The target was a metallopeptidase from Nitrososphaerota.

Target sequence: MAEEPDDRFKAIIVNMILDSQPEAALEALSRRYRVDTPRLGVGVFKRHSKGVRAVYAPDRKEILAAKREFLYDPFVILHEFYHHIRSVGGKHRGTEKNADRFAVEYIRAFNRVVALLGESNKHD

Starting minibinder sequence: MSMMKLLLKVLQEVAEMSPDEAKEYLEKVVKEYAEENPDDPEKVKELVFKLEIVYKMQFGEDFYIEVQ

A model of the two together, with the target as the first chain:
Amino acid sequence: MAEEPDDRFKAIIVNMILDSQPEAALEALSRRYRVDTPRLGVGVFKRHSKGVRAVYAPDRKEILAAKREFLYDPFVILHEFYHHIRSVGGKHRGTEKNADRFAVEYIRAFNRVVALLGESNKHD
Amino acid sequence: MSMMKLLLKVLQEVAEMSPDEAKEYLEKVVKEYAEENPDDPEKVKELVFKLEIVYKMQFGEDFYIEVQ
């Protein structure tokens, strides 16, 4: 039996982030995965590679975005939330590949729901 | 507000409701939309159809909203 959230839940999360409600999205995510809600902020952090958009700091349970605009990017927020749930549930933060997959699966679910709701009345 | 934006808002709202609460909410949404769009009954019908999909998505059962 799958315990993974359904497409409805995933679409709501993505929509919250796109609708400028990333903290509400994190609260809903944290409730679903039974973890503490991570802090969310914008700020300067030590750069280790060019193009880093956000980091997860496990000692502070914080997602720190490099720029304000990344607060509203579902991929960025969900990628870092994956590291949060892995860090809380175990001894390591999880892989970047799996963090990307986690975020992509949410975005794909959003796209499926939008398609369903938009396609129903496309006929003339 | 575009119909897609409204539908996604409704999906978010009904996630926190019981079936009875959601039915009342959806009827209110249709009534308000019809009042805001009195000259476009086809848009109201489109909204009703899509809200029935949203209800089924949330609760796994059918609810058919009366269109006046």
């Amino acid at each position: 039996m799958a315990e993974e959230p359904d497409d409805r839940f995933k679409a709501i999360i993505v929509n919250m982030i796109l609708d400028s409600q990333p903290e509400a999205a994190l609260e809903a995510l944290s409730r679903r995965y039974r973890v503490d809600t991570p802090r969310l902020g914008v700020g300067v952090f030590k750069r280790h590679s060019k193009g880093v958009r956000a980091v997860y700091a496990p000692d502070r349970k914080e997602i720190l975005a490099a720029k304000r605009e990344f607060l509203y990017d579902p991929f960025v927020i969900l990628h870092e939330f994956y590291h949060h749930i892995r860090s809380v549930g175990g001894k390591h933060r999880g892989t970047e590949k799996n963090a990307d997959r986690f975020a992509v699966e949410y975005i794909r679910a959003f796209n499926r729901v939008v398609a369903l709701l938009g396609e129903s009345n496309k006929h003339d | 507000m575009s119909m897609m934006k409204l539908l996604l808002k409704v999906l978010q709202e009904v996630a926190e409701m019981s079936p009875d609460e959601a039915k009342e909410y959806l009827e209110k949404v249709v009534k308000e939309y019809a009042e805001e769009n009195p000259d476009d009954p086809e848009k109201v019908k489109e909204l009703v159809f899509k809200l029935e999909i949203v209800y089924k998505m949330q609760f796994g059962e059918d609810f058919y909203i009366e269109v006046q």

Every structure here, and the effect of every sequence change, was predicted by computation rather than measured.

## Candidate 1

Changing I to K at binder position 53 had a large positive predicted effect. In the binder's third helix, I53 had rested against target L116 and L117. The lysine instead hydrogen-bonded to the backbone of target L116 and E119 and formed a salt bridge with E119, while binder M57 gained contact with target L116. A target helix gives way to a loop here, and a long side chain ending in an amine probably suited the available carbonyls and nearby acid. This candidate became the template, the design on which further substitutions were made.

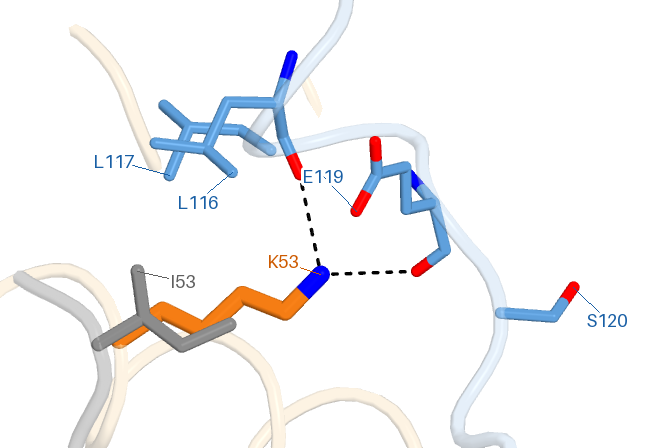
I to K at position 53, with the old side chain gray, the new one orange, and target L116, L117, E119 and S120 blue. Only one of the repeated predictions is pictured each time, with dashes for its possible hydrogen bonds; the text follows the consensus of the predictions, so the two can differ.

## Candidate 2

With M to R at position 4 and F to E at position 49, computed binding went down sharply. Binder M4, in the first helix, had covered target V114 and L117, but arginine kept only V114. Binder F49, in the third helix, had lain against target S120 and N121, whereas glutamate just grazed N121. Binder K53 also lost its hydrogen bond to target L116. Either new charge could have been responsible, and neither was kept.

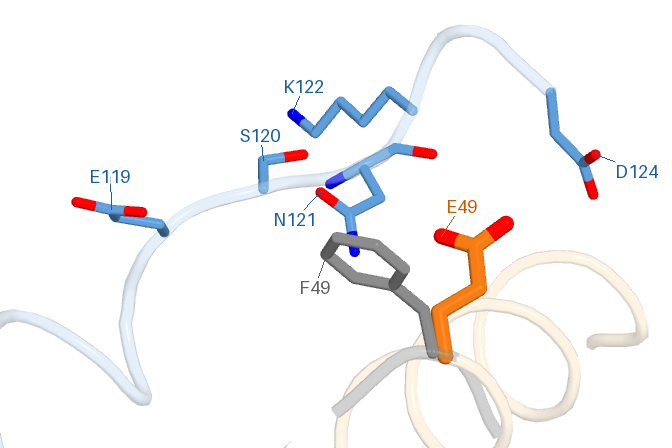
F to E at position 49, beside target S120, N121 and K122.

## Candidate 3

The substitution M to Y at position 57 was predicted to be harmful. Like the methionine, this third-helix tyrosine met target R8, V113 and L116. It added a backbone hydrogen bond with R8, and binder K5 gained a salt bridge to target D19. These gains did not explain the decline, though a rigid ring may have fitted less comfortably than a flexible chain. The template retained M57.

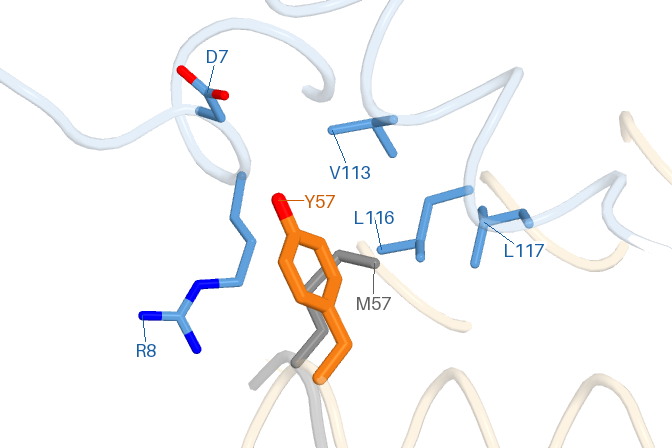
M to Y at position 57, among target R8, V113 and L116.

## Candidate 4

Pairing M to Y at position 4 with V to F at position 54 had a strongly negative predicted effect. In the template, binder M4 touched target V114 and L117, and binder V54 reached L117 from the third helix. The candidate could not be placed reliably on the target, so its contacts were unknown. Added aromatic bulk may have crowded target L117, and the pair was dropped.

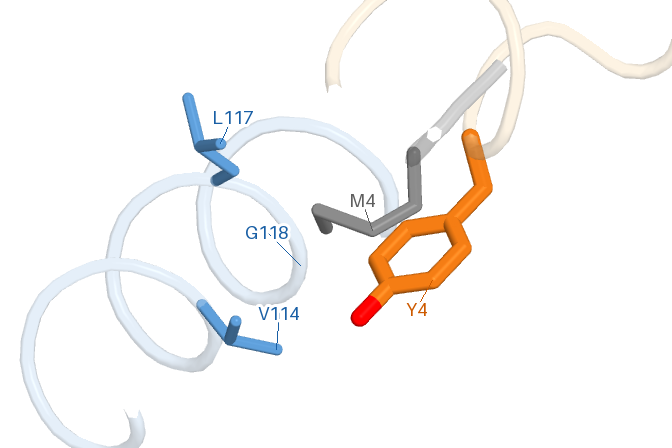
M to Y at position 4, near target V114, L117 and G118.

## Candidate 5

Two first-helix substitutions, L to Q at position 8 and Q to L at position 12, sent computed binding far down. Binder L8 had nestled against target N15, F110 and V114, and binder Q12 against target I12 and M16. No dependable arrangement of the complex emerged after the swap. A polar amide plausibly suited the greasy F110 and V114 surface poorly, although the two effects could not be separated. The template stayed as it was.

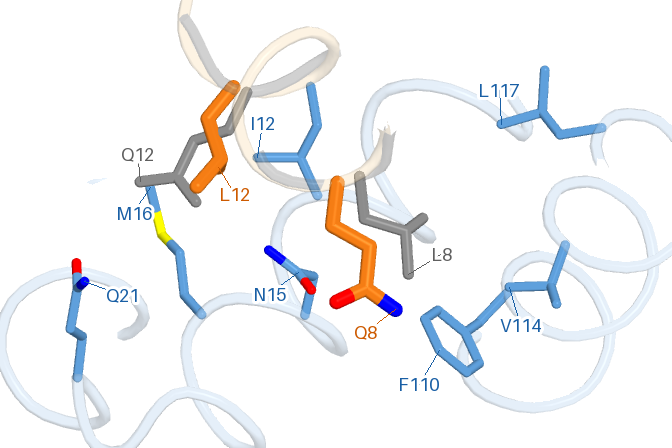
L to Q at position 8 and Q to L at position 12, facing target I12, N15, M16, F110 and V114.

## Candidate 6

Together, Q to I at position 12 and K to V at position 53 were predicted to be very harmful. The binder's placement became uncertain. Valine could not reproduce the lysine side chain's polar bonds to target L116 and E119, and isoleucine may have fitted target I12 and M16 less well than glutamine. Both new residues also branch near the backbone, which helices tend to disfavor. Neither was carried forward.

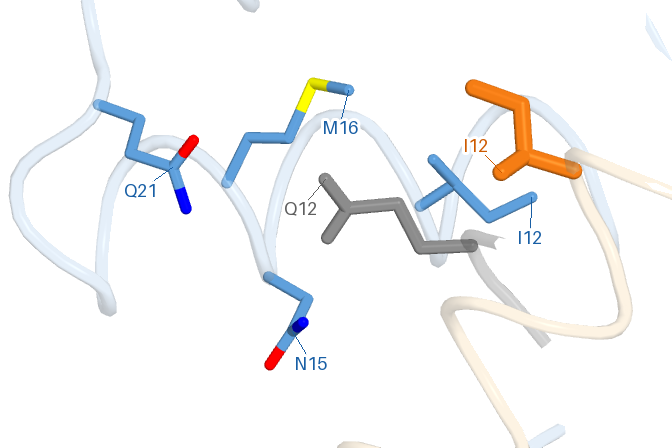
Q to I at position 12, with target I12, N15, M16 and Q21.

## Candidate 7

This candidate combined L to M at position 7 with L to K at position 8, and computed binding fell steeply. Binder L7 had leaned on target L117, while its neighbor L8 met target N15, F110 and V114. The new complex was too uncertain for its contacts to be read. Burying a charge against nonpolar side chains is costly, which made the lysine a suspect without clearing the methionine. Both leucines stayed.

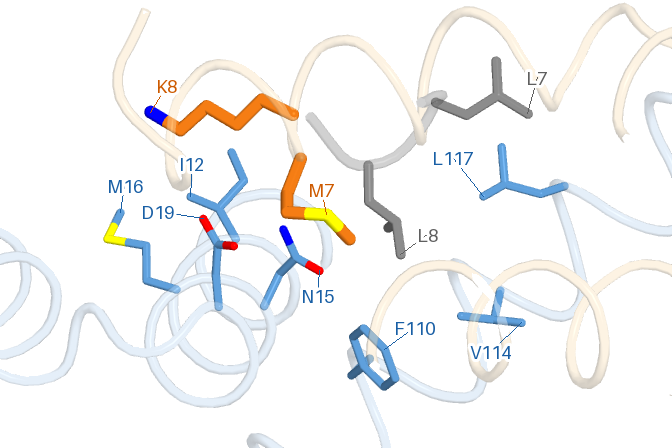
L to M at position 7 and L to K at position 8, opposite target N15, F110, V114 and L117.

## Candidate 8

For K to N at position 5 with M to W at position 57, the predicted effect was strongly negative. Binder K5, in the first helix, had only brushed target D19, and asparagine was similarly tenuous against N15 and D19. Tryptophan kept methionine's contacts with target V113 and L116 but lost R8. Binder Q58 also stopped packing against target R8, as did binder F49 against target S120. The large ring may have disturbed the third helix's fit, in keeping with the earlier tyrosine result. Both substitutions were discarded.

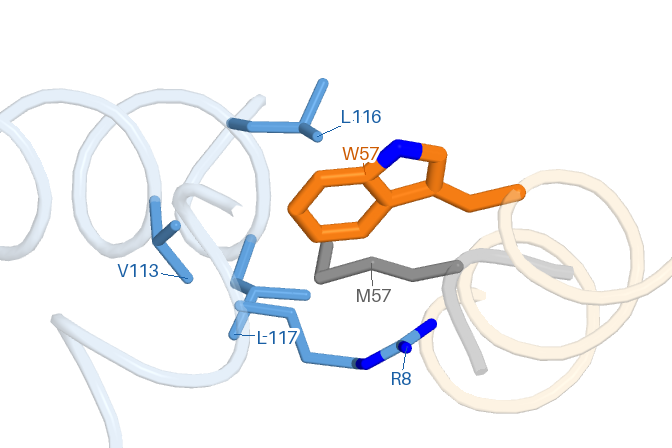
M to W at position 57, with target R8, V113, L116 and L117.

## Candidate 9

On its own, V to F at position 54 lowered computed binding greatly. Valine had sat against target L117, and with phenylalanine the binder had no trustworthy placement. The space probably could not hold a ring. This substitution was enough to produce a loss like that of candidate 4, leaving the effect of tyrosine at binder position 4 unresolved. The template kept V54.

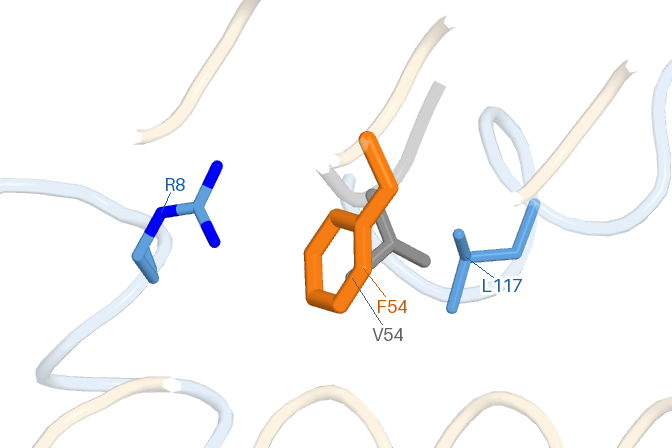
V to F at position 54, near target R8 and L117.

## Candidate 10

Changing Q to S at position 58 was predicted to be helpful. The third-helix glutamine had lain against target R8 and hydrogen-bonded to it, whereas serine scarcely reached it. The contacts did not account for the gain. A shorter side chain perhaps gave the arginine more room, and an exposed hydrogen bond is often worth little because water competes for it. The new template carried K53 and S58.

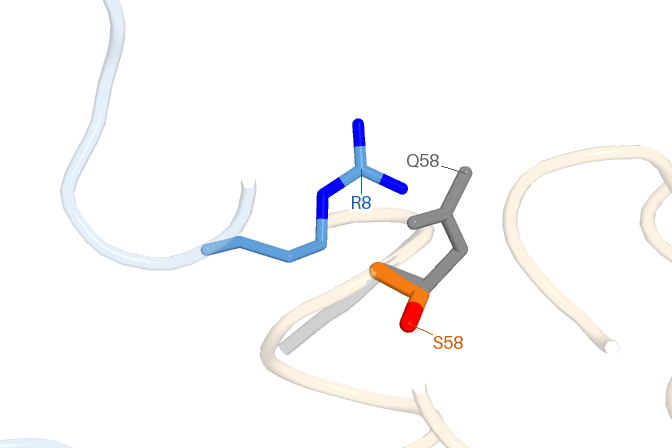
Q to S at position 58, beside target R8.

## Candidate 11

After A to V at position 15, computed binding went down. Both side chains made only glancing contact with target R8 and I12 from the first helix, but binder L8 lost its contact with target V114. Valine is bulkier and less suited to helices than alanine, so it may have shifted this one. Binder A15 was retained.

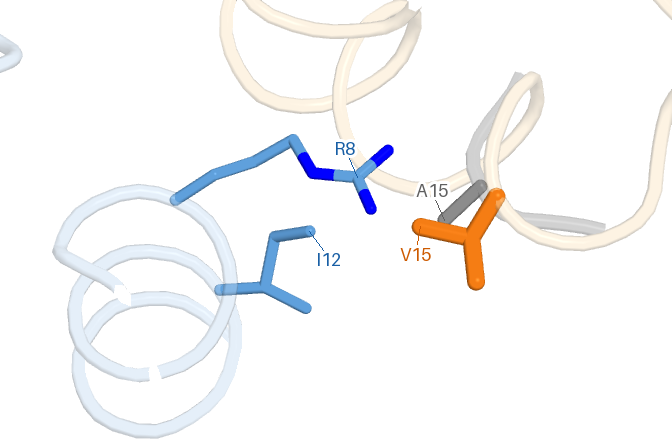
A to V at position 15, next to target R8 and I12.

## Candidate 12

The combination of K to T at position 53 and M to I at position 57 was predicted to be harmless, with no clear benefit. Threonine gave up the hydrogen bond to target L116 and the salt bridge to E119, settling against L116 and L117. Isoleucine kept target R8 and L116 but lost V113. Binder E46 gained contact with target N121, while binder K50 lost its packing against target L117 and G118.

The lysine's polar bonds were therefore dispensable in this setting, perhaps because the altered packing compensated. The template was unchanged.

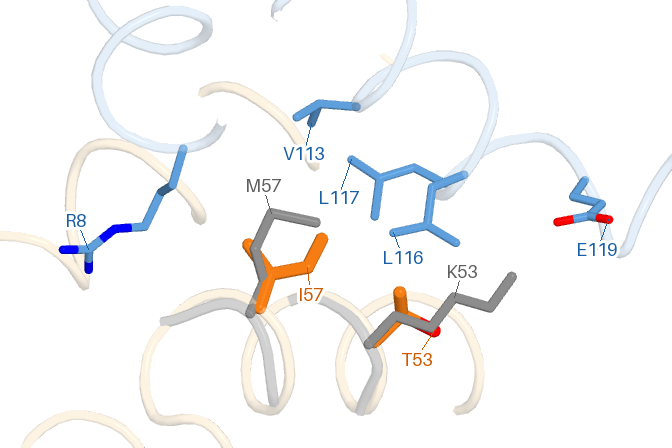
K to T at position 53 and M to I at position 57, with target R8, V113, L116, L117 and E119.

## Candidate 13

Substituting K to Y at position 45 and K to M at position 50, both in the third helix, had a large negative predicted effect. Position 45 lost only a faint contact with target D124. Binder K50 had hydrogen-bonded to the backbone of target L117 and pressed against L117 and G118, but methionine merely skimmed L117. Binder V54 also lost that leucine, although K53 regained a hydrogen bond to the target's E119 backbone. The contacts pointed toward position 50 without proving it responsible, and both lysines stayed.

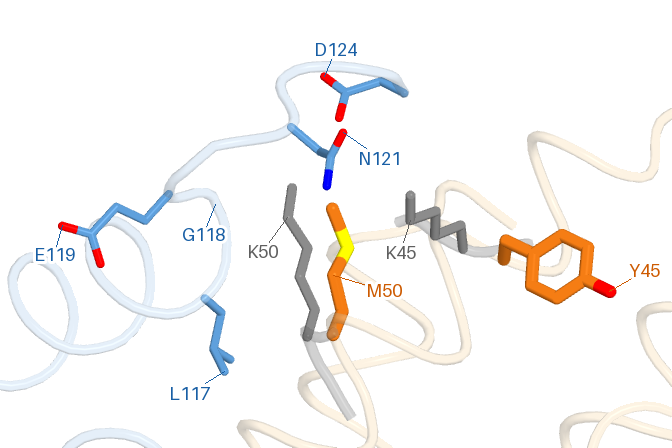
K to Y at position 45 and K to M at position 50, along target L117, G118, N121 and D124.

## Candidate 14

The substitution L to I at position 11 was predicted to be severely harmful. Both isomers touched target R8 and I12 from the first helix. In the third helix, however, binder K50 lost target G118 and binder V54 lost target L117. Moving the branch point toward the backbone may have altered how the helices sat together, a reminder that equal size does not mean equal shape. The template kept L11.

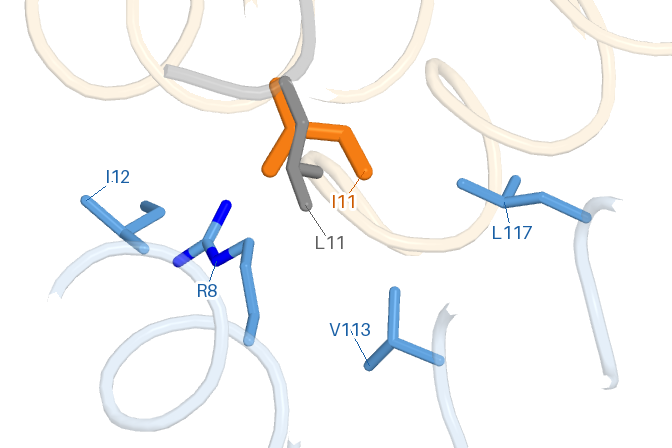
L to I at position 11, among target R8, I12, V113 and L117.

## Candidate 15

With K to R at position 45, computed binding stayed about level. The lysine's marginal contact with target D124 disappeared, and arginine found no lasting partner on the target. That contact apparently mattered little, at least with the positive charge preserved. The substitution was not adopted.

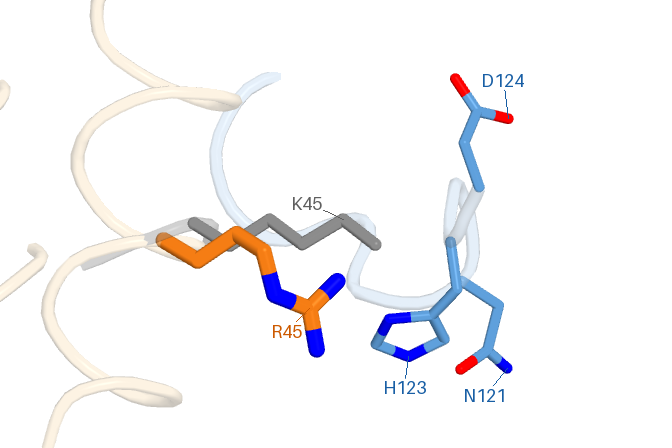
K to R at position 45, with target N121, H123 and D124.

## Candidate 16

Changing L to E at position 8 drove computed binding far down. Leucine had covered target N15, F110 and V114, whereas the glutamate variant yielded no reliable complex. Unlike candidates 5 and 7, this one isolated the position. All three were consistent with a need for a nonpolar side chain there, and binder L8 remained.

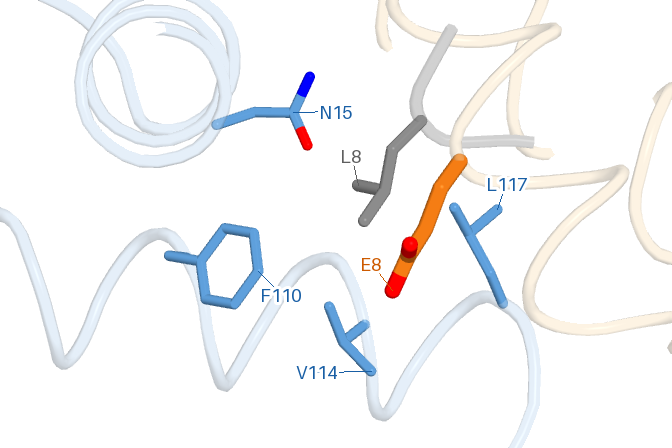
L to E at position 8, facing target N15, F110, V114 and L117.

## Candidate 17

For K to A at position 5 together with V to A at position 14, the predicted effect was positive. Position 5 gave up its light touch on target D19, and position 14 had no consistent target contact before or after, so the interface offered no explanation. Alanine favors helices and may have steadied the binder's first one, but neither substitution could be credited alone. Both entered the template.

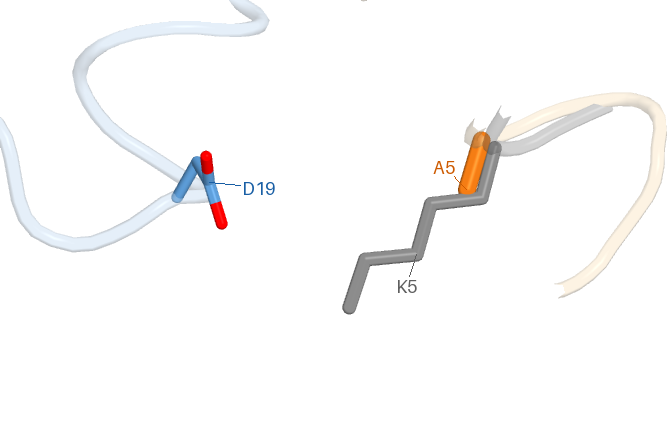
K to A at position 5, shown with target D19.

## The design and its target

Candidate 17 was the best overall, with computed binding far above that of the start. It carried K to A at position 5, V to A at position 14, I to K at position 53 and Q to S at position 58, and its interface was predicted with confidence.

Final sequence: MSMMALLLKVLQEAAEMSPDEAKEYLEKVVKEYAEENPDDPEKVKELVFKLEKVYKMSFGEDFYIEVQ

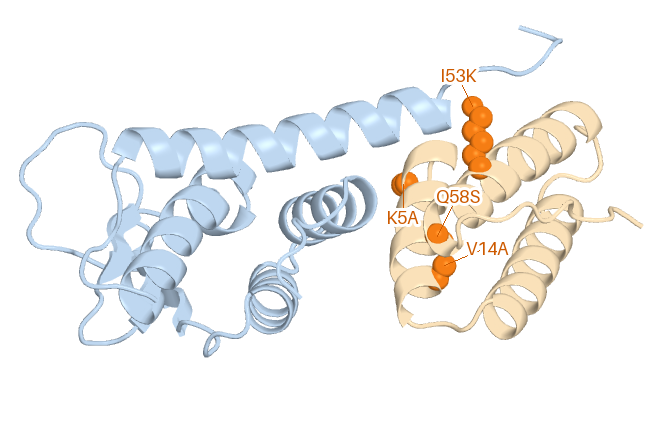
The whole final complex, with the target pale blue, the binder pale orange, and side chains that differ from the start as orange spheres.

The predictions favored a largely nonpolar face on the binder's first helix: M4 and L7 against target L117, L8 against target N15, F110 and V114, and L11 against target R8 and I12. Binder Q12 bordered this face, on target I12 and M16. Alanine was preferred to valine at binder position 15, and was favored jointly at positions 5 and 14.

On the binder's third helix, they favored compact V54 against target L117, flexible M57 across target R8, V113 and L116, and a small serine at position 58. Toward the target's loop, binder F49 met N121 and binder K50 lay along L117 and G118, though without its earlier hydrogen bond. Lysine at binder position 53, bonded to target L116 and E119, gave the largest predicted gain, although threonine there did about as well when paired with isoleucine at 57.

The substitutions to avoid, on these predictions, were a charged or probably any polar residue at binder position 8, aromatic rings at 54 or 57, and branching next to the backbone at 11 or 15. Replacing binder M4, L7, Q12, F49 or K50 also looked risky, but that evidence came only from paired substitutions.